Q: The target is the phage integrase SAM-like domain-containing protein from Chitinophaga skermanii.

Target sequence: MHTTIFKEIWQRDIMPLQGTTIKTQTRQLTNEIVAVTGTHLTRISSNHRESSIPYEKFEIVFNELLKNGTITRKQIDTLNKSIHPKIRAASIMMAVFVKVKGTHYIHETGELVWLDSF

Starting nanobody, numbered sequentially: QVQLVESGGGLVQAGGSLRLSCAASRSVSGVISVGWYRQAPGKQRELVADILGRRKFNYADSVKGRFTIARDNAKNTAYLQMNSLKPEDTAVYYCNAQVVSGGLVSLWGQGTQVTVSS

Predicted structure:
Amino acid sequence: MHTTIFKEIWQRDIMPLQGTTIKTQTRQLTNEIVAVTGTHLTRISSNHRESSIPYEKFEIVFNELLKNGTITRKQIDTLNKSIHPKIRAASIMMAVFVKVKGTHYIHETGELVWLDSF
Amino acid sequence: QVQLVESGGGLVQAGGSLRLSCAASRSVSGVISVGWYRQAPGKQRELVADILGRRKFNYADSVKGRFTIARDNAKNTAYLQMNSLKPEDTAVYYCNAQVVSGGLVSLWGQGTQVTVSS
């Protein structure tokens, strides 16, 4: 299956996060993005713990967002359990997706929306 | 300036059907939602139906099973199919779009009157 649109989004919007600090949406917890490669995003959490999140987890989440037009942190958590279940990263993954052009986070409902044309 | 223009309102007997149209004067990017609200005399404006993102359809309980929202992206148009109309559906119906354009912006149409006679 070809998922070349997410490779382009990864390169355009996610890889430039390397060297920046972003905050989770609900608790505003700081995460330092120390590396973003073609295969992983590596961050230091507010608890000063380093972890890496595989590209494939982001891709599965993006495909669900594109399919449904919206996604919540709980849905990300459910998808995370289906691959690499020991890597639990829903809050940081949402914070990363909020930086993707074409998304909008609704704080009142916790939904990330893939913006459309009308 | 993008304008939303409603059409298709009118007088109809109870049990009848109407289809409302909402046309945008040009394509709108950054759309969170497109939908319909209504306001009866002496009442607050209420959500009737909307489409959040691409595929999340929401309906007021009072219209579920009777009304269907749809859109045609090629025509920059949204529709509200109203079946099994009741006198209680009598109201001015407004098209609405929620848009990200430097911030959150609501676009409203001028409204179209729907009157359901008993």

No binder here has been made or tested, so all structures and outcomes are predictions.

What does V31A in the binder's CDR1 do?

A: Predicted affinity falls. V31 forms a backbone hydrogen bond with the target's D116 and rests against its F118, whereas the mutant cannot be placed with confidence. Alanine could make the same backbone bond, so the lost hydrophobic bulk may be responsible.

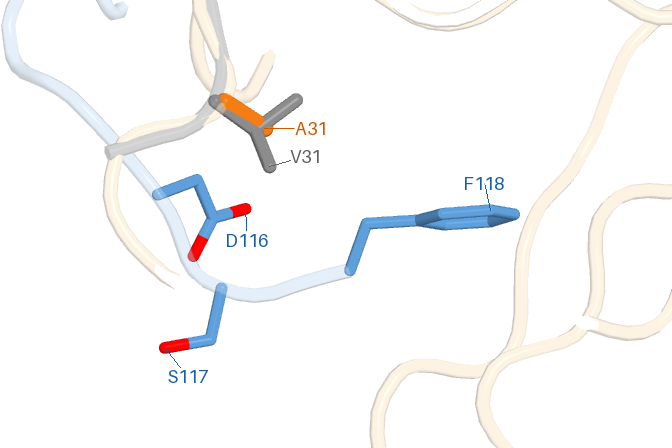
V31A near the target's D116, S117 and F118, with the old side chain gray, the new one orange and target residues blue. These views use one predicted model apiece and draw its polar contacts as dashes; some don't hold up in repeat predictions, and the text doesn't count them.

Q: What about Q98R in CDR3?

A: The mutant scores about level with the parent sequence and is not kept. Neither glutamine nor arginine holds a steady contact with the target, so the new charge has no evident partner.

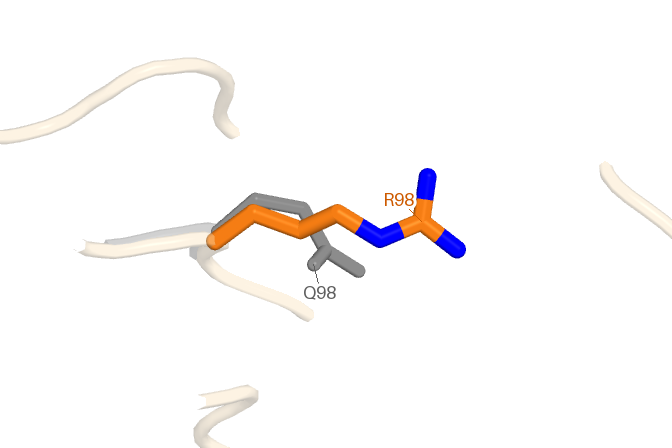
Q98R, with no target residue near enough to draw.

Q: And S27R, I32S and V34I together in CDR1?

A: Predicted affinity is essentially unchanged, so the parent sequence stays. R27 settles against the target's S117, and I34 meets F118 as valine does. S32 only grazes the target's H104, V113 and L115, where isoleucine sits snugly. Gains and losses may cancel, but they cannot be separated here.

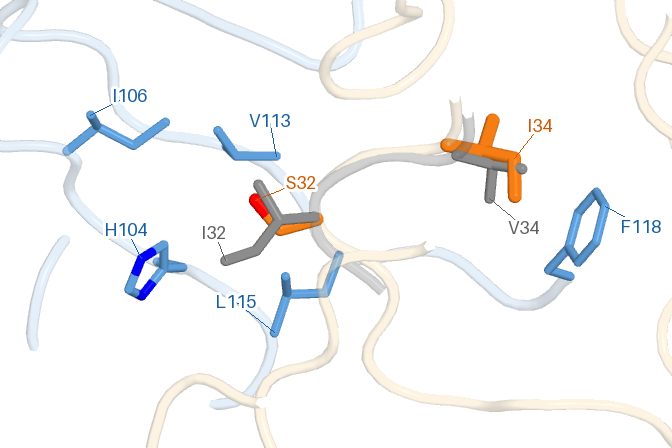
I32S and V34I with the target's H104, I106, V113, L115 and F118.

Q: How does S29R in the same loop fare?

A: It makes no real difference in silico and is set aside. Like serine, arginine merely brushes the target's D116 and S117, forming no salt bridge despite the nearby acid.

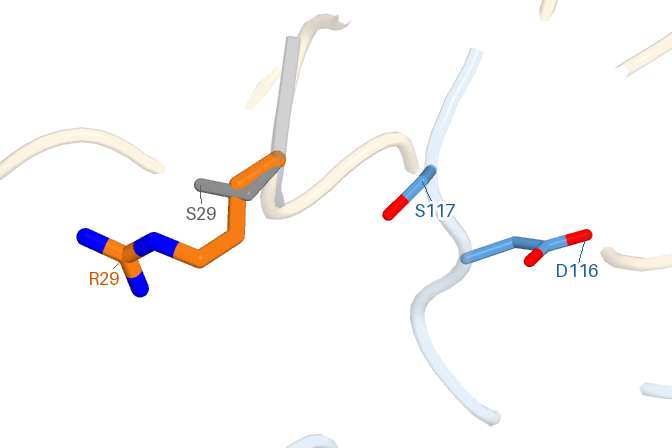
S29R beside the target's D116 and S117.

Q: What happens with I32L alone?

A: The modelled interaction gets stronger, and this mutant becomes the parent sequence. Leucine keeps isoleucine's contacts with the target's H104, V113 and L115 and adds I106. Branching farther from the backbone probably lets it cover this largely hydrophobic strand surface better. The binder's R54 also gains a hydrogen bond to the L115 backbone.

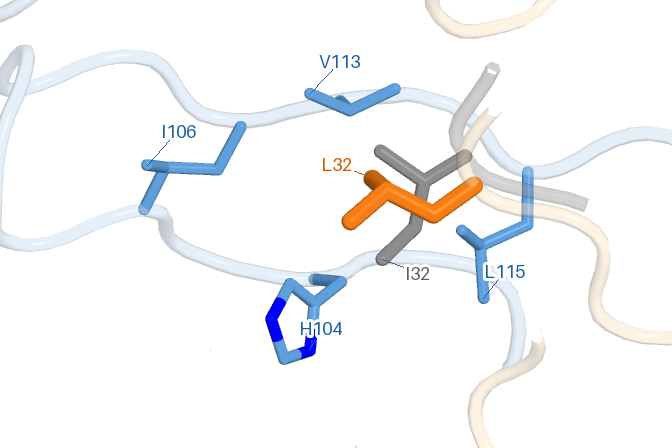
I32L against the target's H104, I106, V113 and L115.

Q: What does G53H do in CDR2?

A: It underperforms the parent sequence in silico. Glycine lies just within reach of the target's V113, W114 and D116, while histidine presses on G69 and V113. The binder's L52 loses T70, and its R54 loses W114 and the bond to L115, suggesting that the ring displaces the loop.

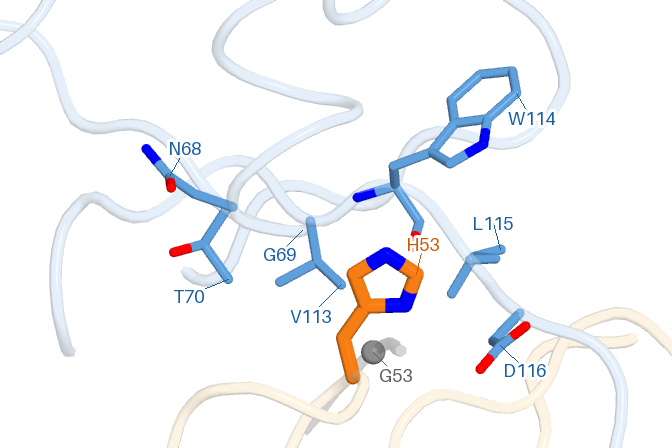
G53H among the target's G69, T70, V113 and W114.

Q: How about S27D, G30N and V34P in CDR1?

A: This is expected to be a much weaker binder, and no reliable pose emerges. In the parent sequence, G30 bonds backbone to backbone with the target's D116, and V34 touches F118. Asparagine could restrict the loop, proline could disrupt the strand, and aspartate adds charge near an acid, but none can be singled out.

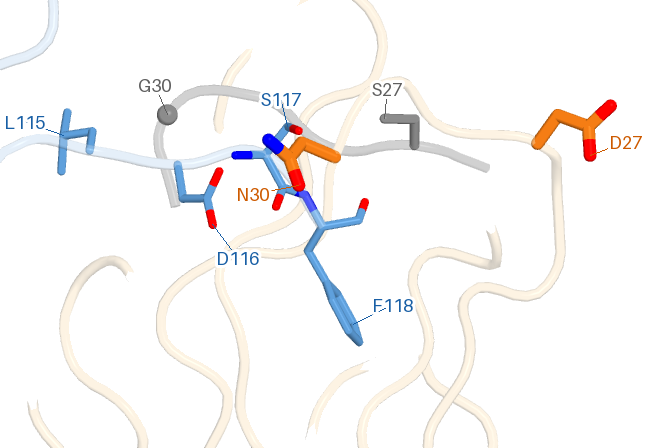
G30N and S27D laid onto the parent sequence's pose, near the target's D116, S117 and F118.

Q: What does G53D give?

A: Predicted affinity drops sharply. Aspartate lies against the target's G69, T70 and V113, while the binder's L52 loses its hold on T70, I106 and V113. R54 gains a bond to the target's W114 backbone, but crowding out a leucine with a charged group is probably a poor exchange.

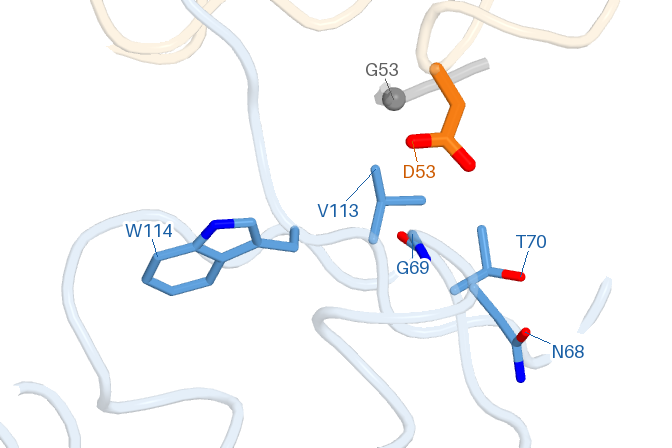
G53D beside the target's G69, T70 and V113.

Q: And V31S and L32P in CDR1, with L52Q in CDR2?

A: The mutant scores far below the parent sequence, and its position on the target is uncertain. All three original side chains supply hydrophobic contacts: V31 with the target's F118, L32 with the patch around V113, and L52 with T70, I106 and V113. Two polar replacements and a proline plausibly undermine these, though their shares are unknown.

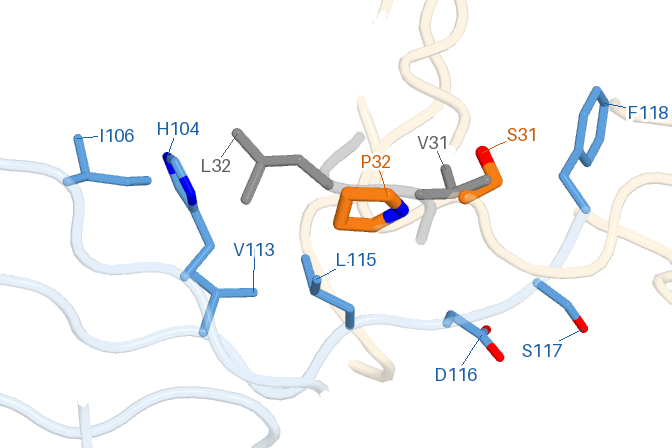
L32P and V31S laid onto the parent sequence's pose, with the target's H104, I106, V113, L115 and F118.

Q: What comes of L32I, G53S and V100Y, one in each CDR?

A: The modelled interaction gets weaker. S53 bonds to the backbone of the target's G69 and W114, but I32 keeps only H104 of leucine's partners. Y100 touches H104 without valine's contact to L115, and the binder's L52 loses I106. The new hydrogen bonds apparently do not repay the thinner hydrophobic packing.

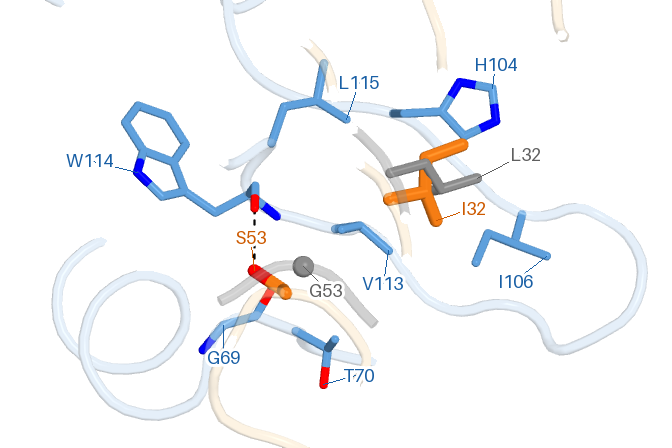
L32I and G53S with the target's G69, H104, I106, V113 and W114.

Q: Is V100L in CDR3 any different?

A: It too is expected to bind more weakly than the parent sequence. Leucine meets the target's H104 and L115 just as valine does, and the binder's V31 and R71 even gain contacts. The contacts do not explain this loss.

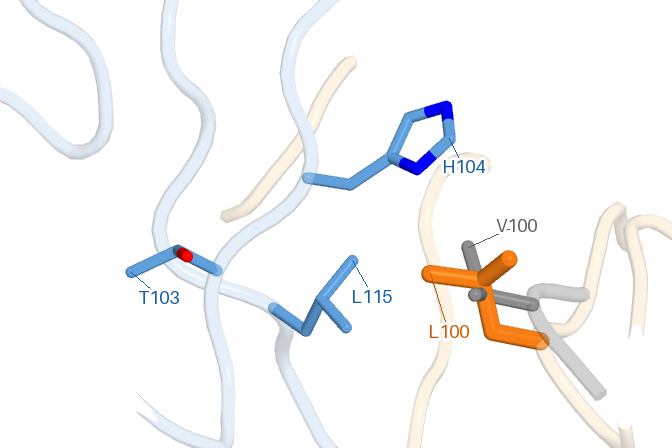
V100L near the target's T103, H104 and L115.

Q: What about S27W and V34Y in CDR1, plus R55K in CDR2?

A: Predicted affinity falls steeply, with no dependable pose. In the parent sequence, S27 skims the target's S117 and F118, V34 touches F118, and R55 bonds to the K67 backbone. Two large aromatics might crowd the space around F118, but the mutations are not tested separately.

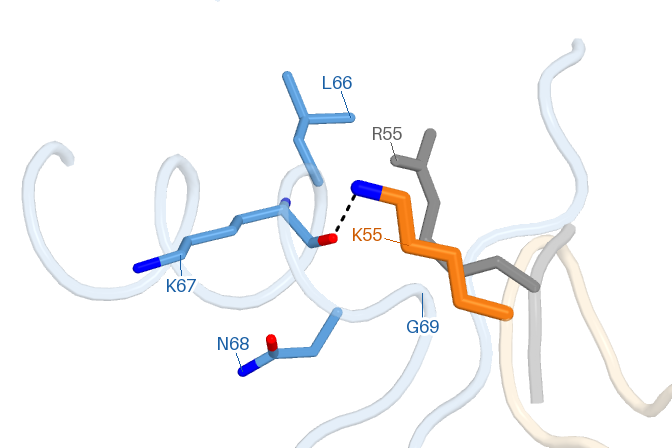
R55K by the target's L66, K67, N68 and G69.

Q: How does L32R turn out?

A: It scores below the parent sequence. Arginine still reaches the target's H104, I106 and L115 but loses V113. Its long stem can partly stand in for leucine, while its charged tip probably suits this greasy surface less well.

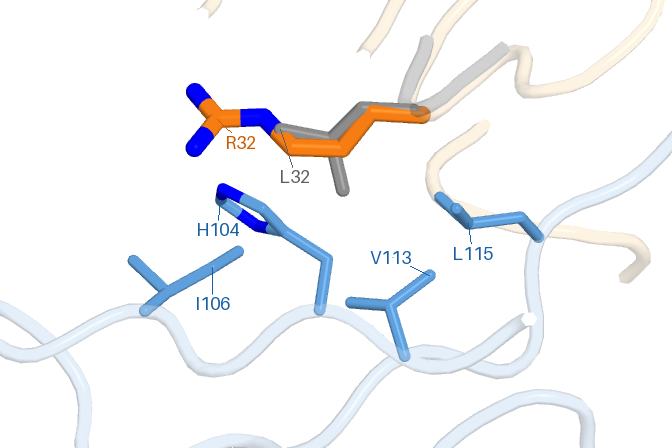
L32R against the target's H104, I106, V113 and L115.

Q: And L52Y in CDR2?

A: The mutant underperforms in silico. Leucine spans the target's T70, I106 and V113, whereas tyrosine retains only V113. The flat, bulky ring seems a poorer fit between the target's loop and strands, even though the binder's R55 gains a bond to the L66 backbone.

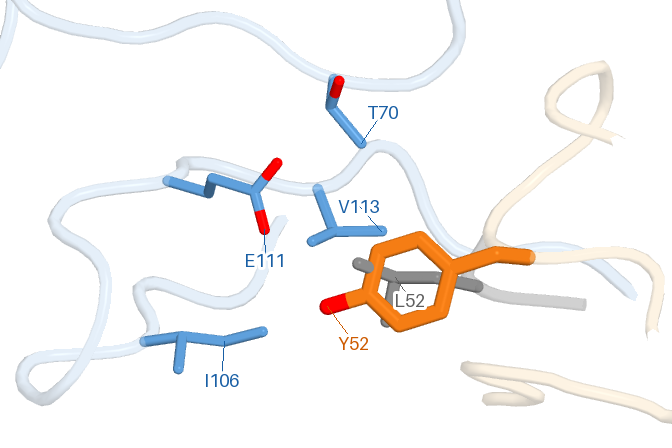
L52Y with the target's T70, I106, E111 and V113.

Q: What if V28I, L32I and L52I are combined?

A: The modelled interaction weakens. I28 keeps its backbone bond with the target's F118 and adds packing there. However, I32 holds only H104, and I52 loses I106. Since L32I reverses an earlier gain, it is a likely contributor, and the shape of these side chains seems to matter as well as their hydrophobicity.

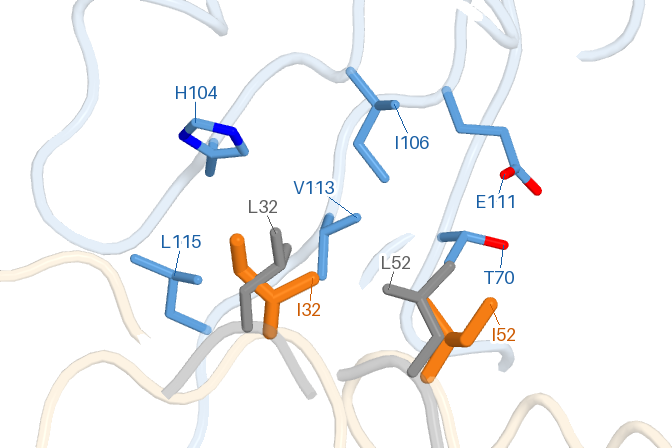
L32I and L52I with the target's T70, H104, I106, V113 and L115.

Q: What does R54K do in CDR2?

A: Predicted affinity holds about steady, and the mutation is not kept. Lysine still lies against the target's W114 and D116, but lacks arginine's salt bridge to D116 and hydrogen bond to the L115 backbone. Those bonds evidently bring little net benefit.

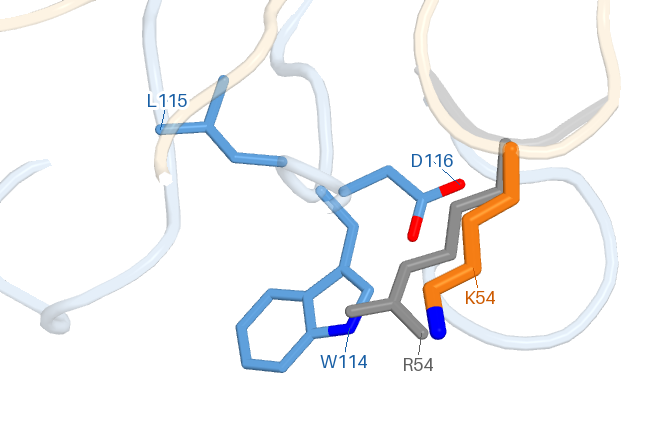
R54K near the target's W114, L115 and D116.

Q: How do V28I, S29E and R55K fare together?

A: The mutant outperforms the parent sequence in silico, and all three mutations are carried forward. I28 adds packing on the target's F118, while E29, like serine, hardly reaches D116 and S117. K55 keeps arginine's contact with N68 and bond to the K67 backbone, and adds a bond to the L66 backbone. Either new contact could help, but no mutation is isolated.

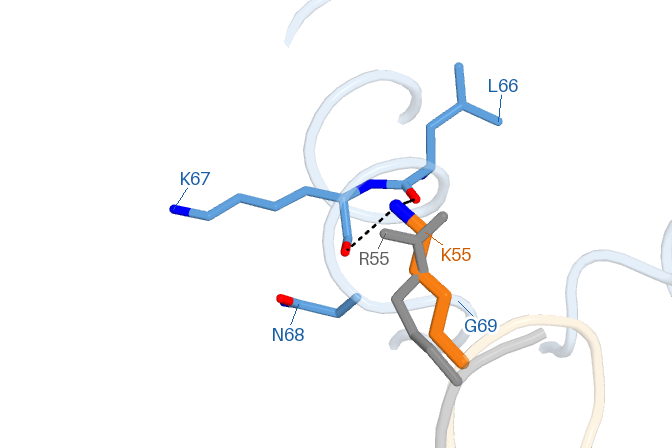
R55K beside the target's L66, K67, N68 and G69.

Q: What about G53T?

A: A weaker binder is expected. Threonine bonds to the target's G69 backbone and touches V113, but the binder's L52 loses V113, and its R54 loses W114 and the bond to L115. Every side chain tried at 53 costs L52 a contact, which suggests that glycine leaves its neighbor the room it needs.

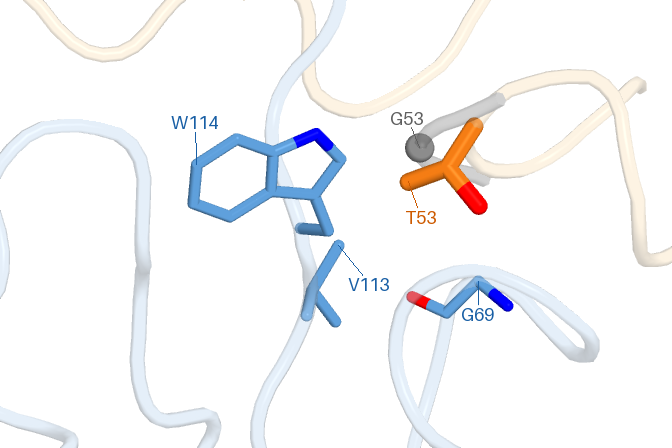
G53T with the target's G69, V113 and W114.

Q: And R54G?

A: Predicted affinity rises, and the mutation is kept. Glycine gives up arginine's packing on the target's W114, L115 and D116, along with its salt bridge and hydrogen bond. Elsewhere, the binder's E29 gains a bond to S117, and its K55 meets G69 but loses the bond to K67. These contacts do not readily explain the gain, though glycine may let the loop turn with less strain.

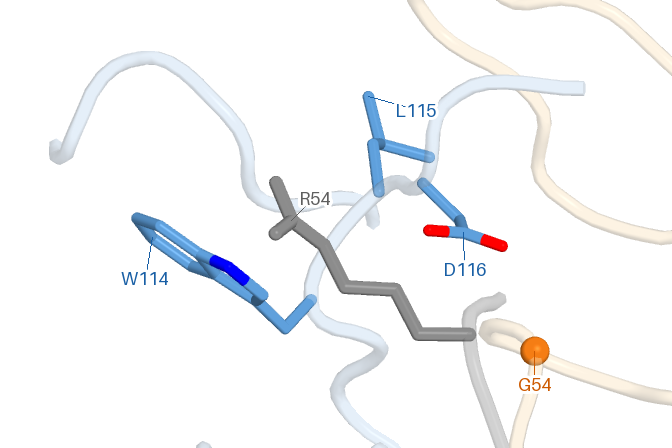
R54G near the target's W114, L115 and D116.

Q: Which design is best overall?

A: The one carrying V28I, S29E, I32L, R54G and R55K. It is expected to be a much stronger binder than the starting nanobody, and its interface is modelled with confidence.

Final sequence: QVQLVESGGGLVQAGGSLRLSCAASRSIEGVLSVGWYRQAPGKQRELVADILGGKKFNYADSVKGRFTIARDNAKNTAYLQMNSLKPEDTAVYYCNAQVVSGGLVSLWGQGTQVTVSS

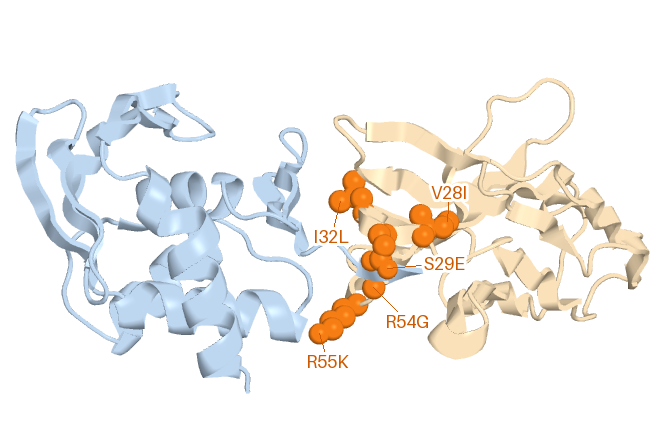
The whole final complex, with the target pale blue, the binder pale orange and side chains that differ from the start as orange spheres.

Q: What does this target want from a binder?

A: The predictions favor a close grip on the target's last residues. The binder's I28, G30 and V31 pair with the backbone of F118 and D116, while A24, I28, V31, V34, R71, N76 and A78 surround F118, mostly with small or aliphatic side chains.

On the target's H104, I106, V113 and L115 patch, they favor leucine at binder positions 32 and 52 and valine at 100. Glycine does best at 53 and 54. Around the edges, the binder's K55 bonds to the target's L66 backbone, and K56 and R71 form salt bridges with E111 and D116, although those two bridges are never tested by mutation.

The predictions disfavor any of the side chains tried at 53, alanine at 31, arginine at 32, tyrosine at 52 and larger residues at 100. Combinations that put proline or large aromatics into CDR1 also fare poorly. Extra hydrogen bonds do not appear worth having when they cost hydrophobic fit.